How can an antibody grip a surface where exposed aromatic rings lie among acidic and basic side chains? Rings offer packing, while charges offer pairing but are costly to strip of water. That was the problem posed by this site on guanylate kinase from Enterobacterales. The binder was an antibody Fv, changed by a script, with each variant compared against the working design, the best so far. Every structure, and every gain, loss or tie, was computed rather than measured.

Target sequence: MPNKMILIISGPSGAGKNTCIKQILKKCSDARFITPFTTRTKRHDETNDKDYHFISHDDFLKSYNKKEIIDWDYTLNNYYGFFKTDFENDSNILITHALAKMALRMKSNQLKNCITIFIEPLDVKETQQRITLRDHSKKDLEIRLQHGVDELVHKNLFDYSFISFSSQDTANDIVALIEDLKKS

Starting antibody: VH: EVQLVESGGGLVRPGRSLRLSCTVSGFTVRNHAMSWVRQAPGKGLEWISFIEISEDGDTKEYAASVKGRFTISRDDSKNIAYLQMNSLKTEDTAVYYCTRRAKGVDLFNRGFGFDVWGQGTTVTVSS VL: DIQMTQSPSSLSASVGDRVTITCRTSQDVMGMLAWYQQKPGKAPKLLIFDVTNLHTGVPSRFSGSGSGTVFTLTISSLQPEDFAAYYCQQSVFGKSTFGQGTRLEIK

In silico complex, binder last:
Amino acid sequence: MPNKMILIISGPSGAGKNTCIKQILKKCSDARFITPFTTRTKRHDETNDKDYHFISHDDFLKSYNKKEIIDWDYTLNNYYGFFKTDFENDSNILITHALAKMALRMKSNQLKNCITIFIEPLDVKETQQRITLRDHSKKDLEIRLQHGVDELVHKNLFDYSFISFSSQDTANDIVALIEDLKKS
Amino acid sequence: EVQLVESGGGLVRPGRSLRLSCTVSGFTVRNHAMSWVRQAPGKGLEWISFIEISEDGDTKEYAASVKGRFTISRDDSKNIAYLQMNSLKTEDTAVYYCTRRAKGVDLFNRGFGFDVWGQGTTVTVSS
Amino acid sequence: DIQMTQSPSSLSASVGDRVTITCRTSQDVMGMLAWYQQKPGKAPKLLIFDVTNLHTGVPSRFSGSGSGTVFTLTISSLQPEDFAAYYCQQSVFGKSTFGQGTRLEIK
């Protein structure tokens, strides 16, 4: 059927992507989250198979060799990506987040009806505060800010971009976009 | 101008220790995976260690030939990478190169290659 | 560990020849493969990264291809400065392995 759409949201750490996605899912009952995989260690506040499929390096290699992976990327000594089976969902709207380069590659090569959305924080000070509230190390803050700069390199290739004043406002804007796209 | 300069090589007896330094300029050592690669006289290239920043601090790996004897480290404030070599053997005689992994900024490249190398420093382990 | 085998181990060629060097891996390296040139007494020089990507400043006569476990480096028209040793390298999971090398000598 027409009108199935896949939304991939990218943006630097501290932009509020996860909070924004949770609010969109609450407002769009026909939307489902596509869980990415990662090889990094699960954080205390994360849940396996909800936030990520947390897998080992060996599990990643096995899945790669079995052709079970749509795409993947490597950063901070860890792999991130998506399993093909996670996209075999019949929901009209599929939503996930991804590293910016991977979102753009997946749209170009692998996924039909894919919409890429970039969320950018309003300013650097607010981004630092959001990261600091989540991460308690000054060294970790420097690492995440640099990773955020790297994510911005490809911002202009995204279908839509939003400057985040708050995660709620950004979620409302994206829901409005979804409703507009349904009418097309 | 990106440069890597190795130092600290020399002649040492078996069982002794030596520390190599890799002085980095033109980039921040923390922002790249850094590796040591050695080449014994008349032989090919052998990767021996890397250090890369990760979410849990630094990730370090070693080739089986040096694991337990060599330690890689990094001083971010001085922009230097180190290789501490303990319990040296005659088989460790080589030119030791410091190198960095490229960063892939393009959409389709991931940067899996060592794009900058030092001139090397020679370690000779002999009785 | 992933084993890397280059062929040939050495070859002789003339200026202007087309040269191909093959690298075989013991398992799929997910495109994490690079090629290096090394002249006597010098550090290695990156030629190709990510299988096909030419490093900055490397002449266009160098090219890389392959996938899975078999990869090739091609020099389309050999120049006098190309006589050197050549190495392939994989870096799956950050660990690296180099091939044993190929010496390219002037005929």

Numbering runs sequentially along each chain, without an antibody scheme. Binder residues are called heavy or light; all others belong to the target.

## Variant 1: heavy 110

We begin in CDR-H3 with heavy p.Arg110Tyr, which sharply decreased predicted affinity. The arginine had formed a salt bridge with Asp71 and a hydrogen bond to the backbone of Trp72, despite sitting near the like charge of Arg105. Tyrosine lay against Trp72, Asp73 and Arg105 but made neither bond, and heavy Phe112 lost touch with Trp72. Packing apparently could not replace those polar links.

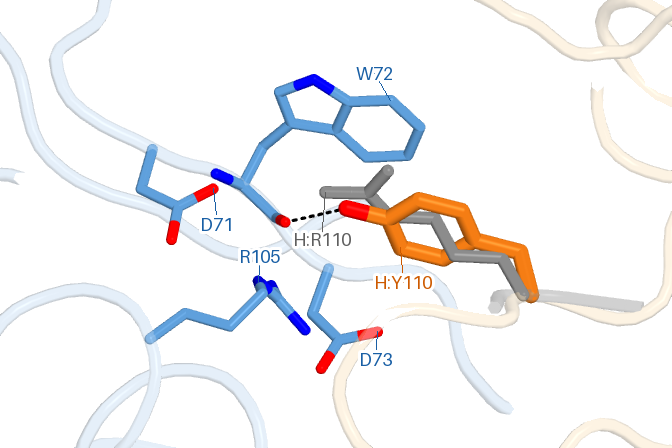
Heavy p.Arg110Tyr beside target Asp71, Trp72, Asp73 and Arg105, with the old side chain gray, the new one orange and the target blue. Each close-up shows one of several predicted models, with close polar atoms joined by dashes; some don't hold up in repeat predictions, and the text doesn't count them.

## Variant 2: heavy 109

Next door, heavy p.Asn109Thr gave a better predicted binder and became the working design. Both residues hydrogen-bonded to Lys101 through their backbone, so the contacts did not explain the gain. Threonine's branched side chain may have steadied the loop.

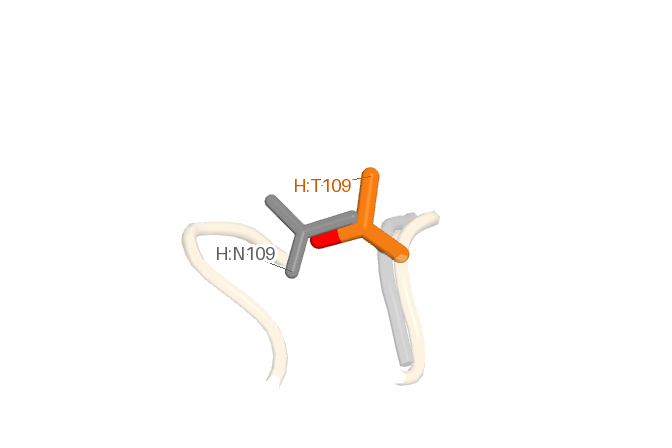
Heavy p.Asn109Thr, with no target residue close enough to be drawn.

## Variant 3: heavy 55

With heavy p.Glu55Phe in CDR-H2, predicted affinity decreased. Glutamate had paired with Arg40, Arg43 and Arg144, whereas the ring simply rested on Leu76, Asp140 and Arg144. Heavy Ile53 gained a backbone hydrogen bond to Asn77, but heavy Thr59 let go of that residue, and heavy Arg101 lost its bond to Tyr74. In this setting, the new packing seemed a poor exchange for the salt bridges.

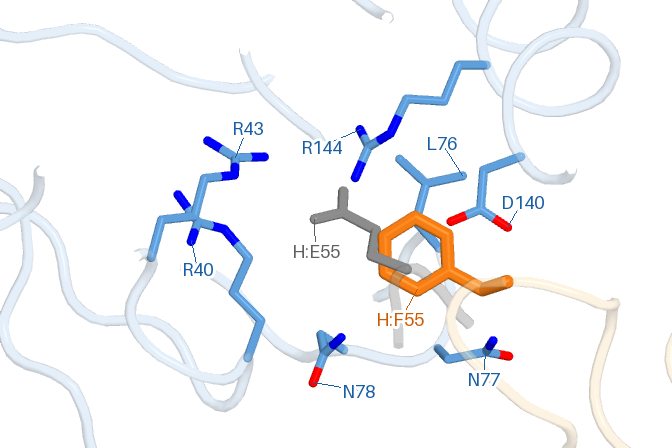
Heavy p.Glu55Phe among target Arg40, Arg43, Leu76, Asn77, Asp140 and Arg144.

## Variant 4: light 30

Turning to CDR-L1, light p.Met30Glu was expected to be a much weaker binder. Methionine had nestled against Phe60, Leu61 and Tyr64 on a target helix; glutamate only grazed Tyr64 and Trp72. Farther off, heavy Glu52 lost its packing on Tyr74, and heavy Arg110 lost a salt bridge to Asp73. A carboxylate, which prefers water, was probably ill suited to this greasy patch.

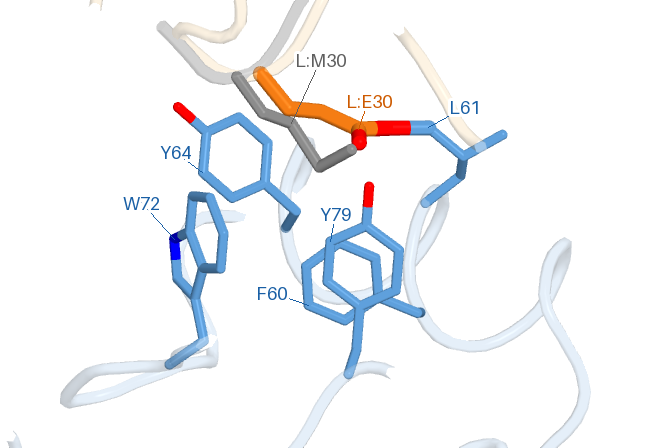
Light p.Met30Glu near target Phe60, Leu61, Tyr64, Trp72 and Tyr79.

## Variant 5: CDR-H2, CDR-H3 and CDR-L3

Heavy p.Thr59Gly and p.Leu107Glu came with light p.Val92Thr and p.Phe93Tyr, and the result was a far poorer predicted binder. Heavy Gly59 gave up the hydrogen bond to Asn77. Heavy Glu107 kept leucine's contacts, and light 92 still only brushed Tyr79. Light Tyr93 hydrogen-bonded to His57 but no longer packed against Phe60 and Leu61, while heavy Glu52 and heavy Arg101 both released Tyr74. Lost packing at these aromatic residues was a plausible cause, though no single change could be blamed.

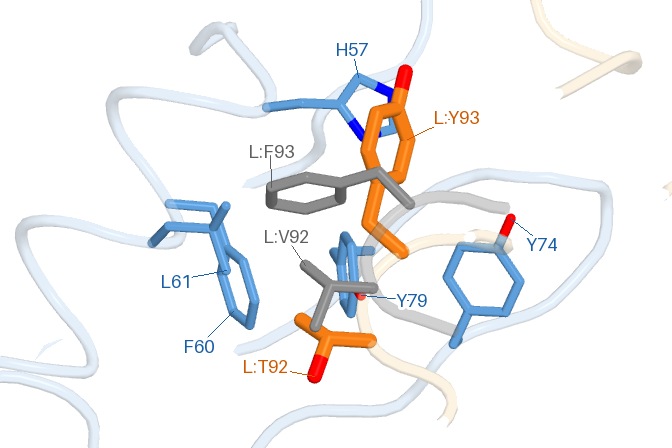
Light p.Phe93Tyr and p.Val92Thr with target His57, Phe60, Leu61, Tyr74 and Tyr79.

## Variant 6: heavy 56 and 112, light 93

Predicted affinity decreased steeply under heavy p.Asp56Phe and p.Phe112Val with light p.Phe93Gly. Heavy Asp56, in CDR-H2, had hydrogen-bonded to Thr41. Heavy Phe112, in CDR-H3, had leaned on Trp72 and Tyr74, and light Phe93 on His57, Phe60, Leu61 and Tyr79. The variant could not be placed reliably on the target, so its contacts were unknown. Removing both rings may have cost too much anchoring.

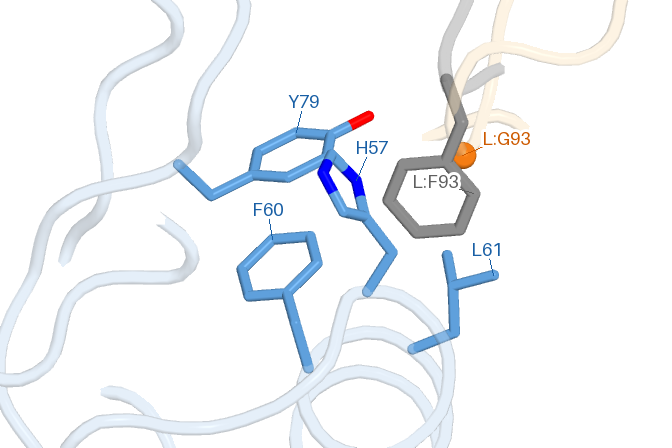
Light p.Phe93Gly with target His57, Phe60, Leu61 and Tyr79.

## Variant 7: heavy 55 and 111, light 32 and 94

Here heavy p.Glu55Phe returned, alongside heavy p.Gly111Asn and light p.Met32Leu and p.Gly94Asn. Predicted affinity increased, and all four entered the working design.

Heavy Phe55 again traded salt bridges for packing, but now also reached Ile143 and bonded to Asn77 through its backbone. Heavy Asp56 gained a backbone hydrogen bond to Asp140, despite their like charges. In CDR-L3, light Asn94 hydrogen-bonded to Tyr74, where glycine had made no lasting contact. Light Leu32, in CDR-L1, kept Trp72 but lost Tyr79, and heavy 111, in CDR-H3, stayed uninvolved. Since heavy Phe55 alone had been unfavorable, the gain presumably depended on its companions.

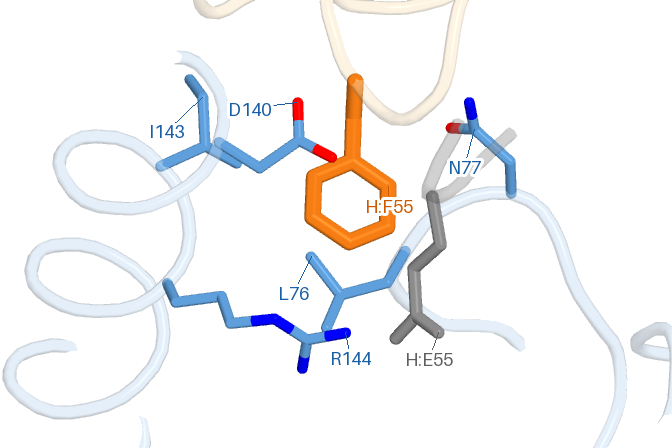
Heavy p.Glu55Phe with target Leu76, Asn77, Asp140, Ile143 and Arg144, the old binder laid onto the new pose.

## Variant 8: heavy 29, 105 and 108

Heavy p.Val29Phe, p.Val105Thr and p.Phe108Trp together were expected to make a stronger binder, and the working design took all three. In CDR-H3, heavy Thr105 kept the backbone hydrogen bond to His154 and added packing on Asp150 and Val153, while heavy Lys103 regained a salt bridge to Asp150. Heavy Trp108 covered Arg105 and Ser108, as phenylalanine had. Heavy 29, in CDR-H1, had no steady contact either way. A more polar threonine might suit the acidic neighborhood, and a broader ring the arginine, but neither was tested alone.

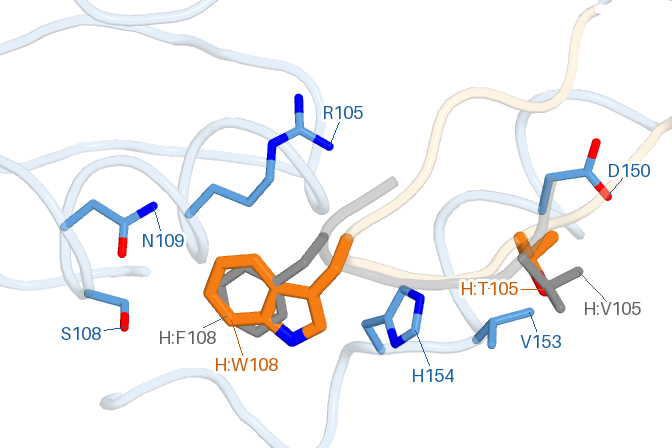
Heavy p.Val105Thr and p.Phe108Trp with target Arg105, Ser108, Asp150, Val153 and His154.

## Variant 9: heavy 55 and 105, light 30

A far poorer predicted binder came from heavy p.Phe55Glu and p.Thr105Val with light p.Met30Val. Heavy Glu55 merely skimmed Leu76, without recovering its arginine partners, and heavy Ile53 left Asn77 and Ile143. Heavy Val105 hardly reached His154. Light Val30 stayed on Phe60 and Tyr64 but exchanged Leu61 for Trp72. Several footholds loosened at once, apparently outweighing new contacts with Asn77.

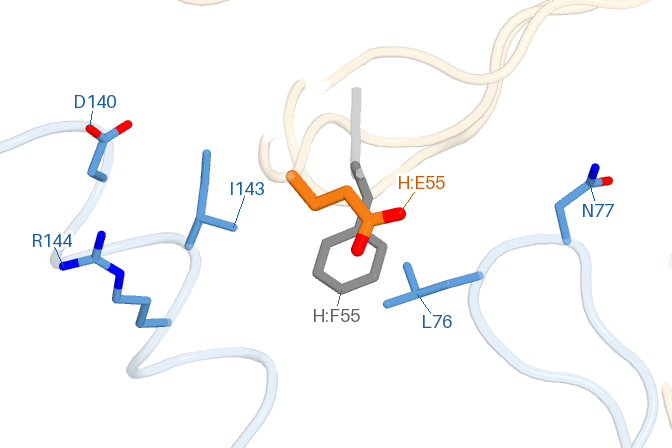
Heavy p.Phe55Glu with target Leu76, Asn77, Asp140, Ile143 and Arg144.

## Variant 10: heavy 31, light 32 and 94

Three side chains shrank in heavy p.Asn31Gly with light p.Leu32Ala and p.Asn94Gly, and predicted affinity decreased. Heavy Asn31, in CDR-H1, had only brushed Ile143 and Gln146. Light Ala32, however, no longer reached Trp72, and light Gly94 could not keep the hydrogen bond to Tyr74. Heavy Phe112 also slipped off Tyr74, and heavy Lys103 off Asp150. This suggested, without isolating either, that the light-chain side chains helped hold the target's aromatic strand.

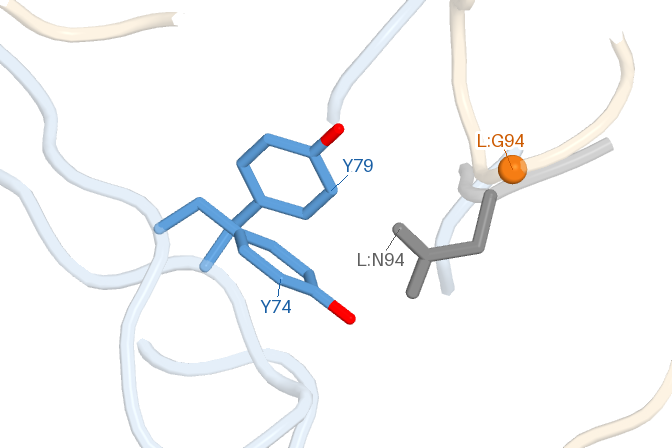
Light p.Asn94Gly near target Tyr74 and Tyr79.

## Variant 11: heavy 55

On its own, heavy p.Phe55Glu was expected to give a weaker binder. Glutamate found a salt bridge with Lys139 instead of the original arginines, and the ring's packing disappeared. So did the salt bridge from heavy Arg30 to Glu142 and the backbone bonds of heavy Ile53 and heavy Asp56. Recall that the opposite change had also been unfavorable in variant 3. The preferred residue evidently depended on the rest of the antibody, perhaps through how this loop was seated.

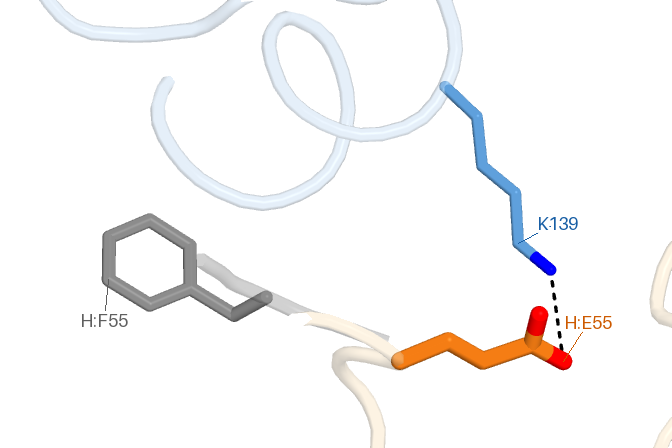
Heavy p.Phe55Glu with target Lys139, the old binder laid onto the new pose.

## Variant 12: heavy 110

Heavy p.Arg110Gln decreased predicted affinity. Glutamine preserved the hydrogen bond to the Trp72 backbone and added one to Asp73, but being neutral, it could not form the salt bridge with Asp71. Heavy Thr105 also lost its packing. Taken with the tyrosine variant, this pointed to the value of a positive charge here.

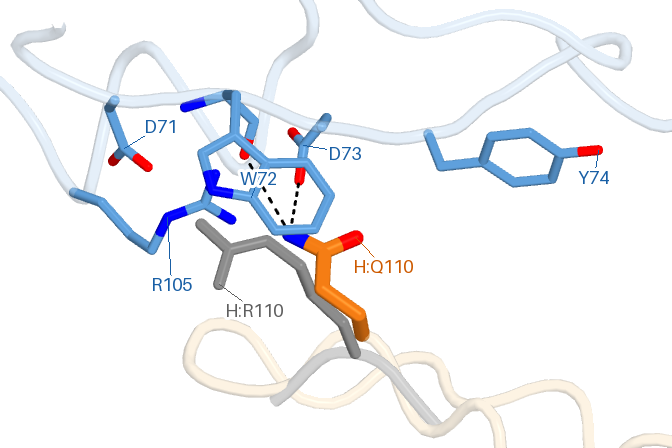
Heavy p.Arg110Gln with target Asp71, Trp72, Asp73, Tyr74 and Arg105.

## Variant 13: CDR-H3 and CDR-L1

Combining heavy p.Thr105Ser, p.Trp108Asn and p.Arg110Glu with light p.Asp28Tyr produced a poorer predicted binder. Heavy Ser105 lost steady contact, and heavy Asn108 exchanged packing on Arg105 and Ser108 for a backbone bond to Lys101. Heavy Glu110, now sharing the charge of Asp71, made only glancing contacts. Light Tyr28 stayed on Tyr64 and added Asn65. The loosened CDR-H3 probably dominated, although the contacts did not explain why this decrease was milder than with heavy Tyr110 alone.

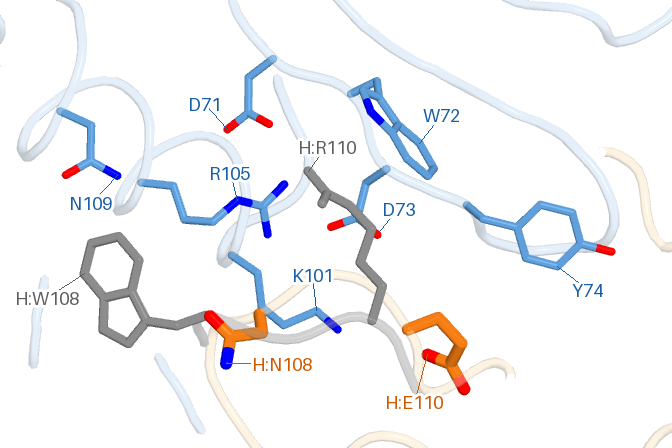
Heavy p.Arg110Glu and p.Trp108Asn with target Asp71, Trp72, Asp73, Lys101 and Arg105.

## Variant 14: heavy 31, 53, 54 and 109

With heavy p.Asn31His, p.Ile53Asn, p.Ser54Trp and p.Thr109Ala, predicted affinity decreased. In CDR-H2, heavy Asn53 gave up Ile143 and Asn77, heavy Trp54 spread from Lys139 onto Glu142, and heavy Phe55 shifted from Leu76 toward Glu142 and Gln146. Heavy Ala109 lost the backbone bond to Lys101, while heavy His31 remained peripheral. Trading hydrophobic partners for polar ones may have hurt, but the effects could not be separated.

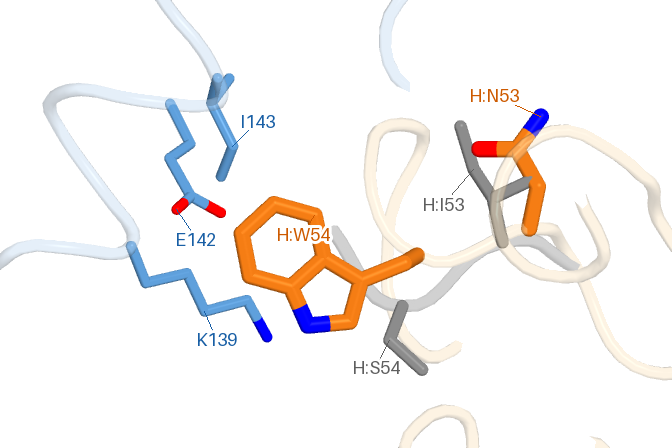
Heavy p.Ser54Trp and p.Ile53Asn with target Lys139, Glu142 and Ile143, the old binder laid onto the new pose.

## Variant 15: heavy 107

Heavy p.Leu107Val, in CDR-H3, left predicted affinity essentially unchanged, and leucine was retained. Valine kept the packing on Lys101 and Leu104 and the backbone bond to Arg105, while exchanging packing on Arg105 for His154. A smaller hydrophobic side chain seemed sufficient.

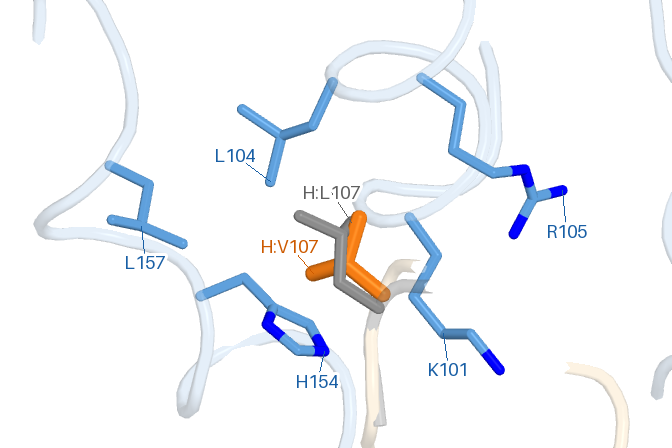
Heavy p.Leu107Val with target Lys101, Leu104, Arg105, His154 and Leu157.

## What the target asked for

The best design overall was variant 8, a far better predicted binder than the start, with a confidently modelled interface. It carried heavy p.Val29Phe, p.Glu55Phe, p.Val105Thr, p.Phe108Trp, p.Asn109Thr and p.Gly111Asn, plus light p.Met32Leu and p.Gly94Asn.

Final antibody: VH: EVQLVESGGGLVRPGRSLRLSCTVSGFTFRNHAMSWVRQAPGKGLEWISFIEISFDGDTKEYAASVKGRFTISRDDSKNIAYLQMNSLKTEDTAVYYCTRRAKGTDLWTRNFGFDVWGQGTTVTVSS VL: DIQMTQSPSSLSASVGDRVTITCRTSQDVMGLLAWYQQKPGKAPKLLIFDVTNLHTGVPSRFSGSGSGTVFTLTISSLQPEDFAAYYCQQSVFNKSTFGQGTRLEIK

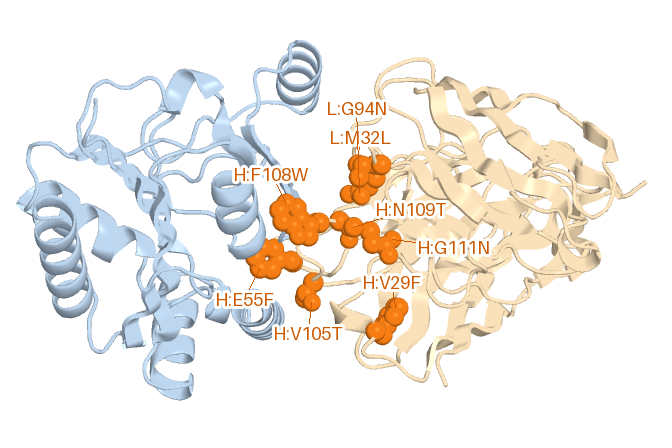
The whole final complex, with the target pale blue, the binder pale orange and side chains that differ from the start as orange spheres.

The predictions favored hydrophobic cover for the patch around Phe60, Leu61 and Tyr64, supplied by light Met30 and light Phe93. On the neighboring strand, they favored heavy Arg110 facing Asp71. Threonine was preferred to asparagine at heavy 109, and either leucine or valine served at heavy 107. Heavy Phe55 suited Leu76 and Ile143, but only once other changes were in place.

Evidence from combined changes also favored light Leu32 against Trp72, a hydrogen-bonding light Asn94 and an aromatic heavy Phe112 at Tyr74, a small polar heavy Thr105 near Asp150, and a broad ring at heavy 108 over Arg105.

The things to avoid, by these predictions, were an acid at light 30, loss of the positive charge at heavy 110, and trimming several side chains that held the target's aromatic residues.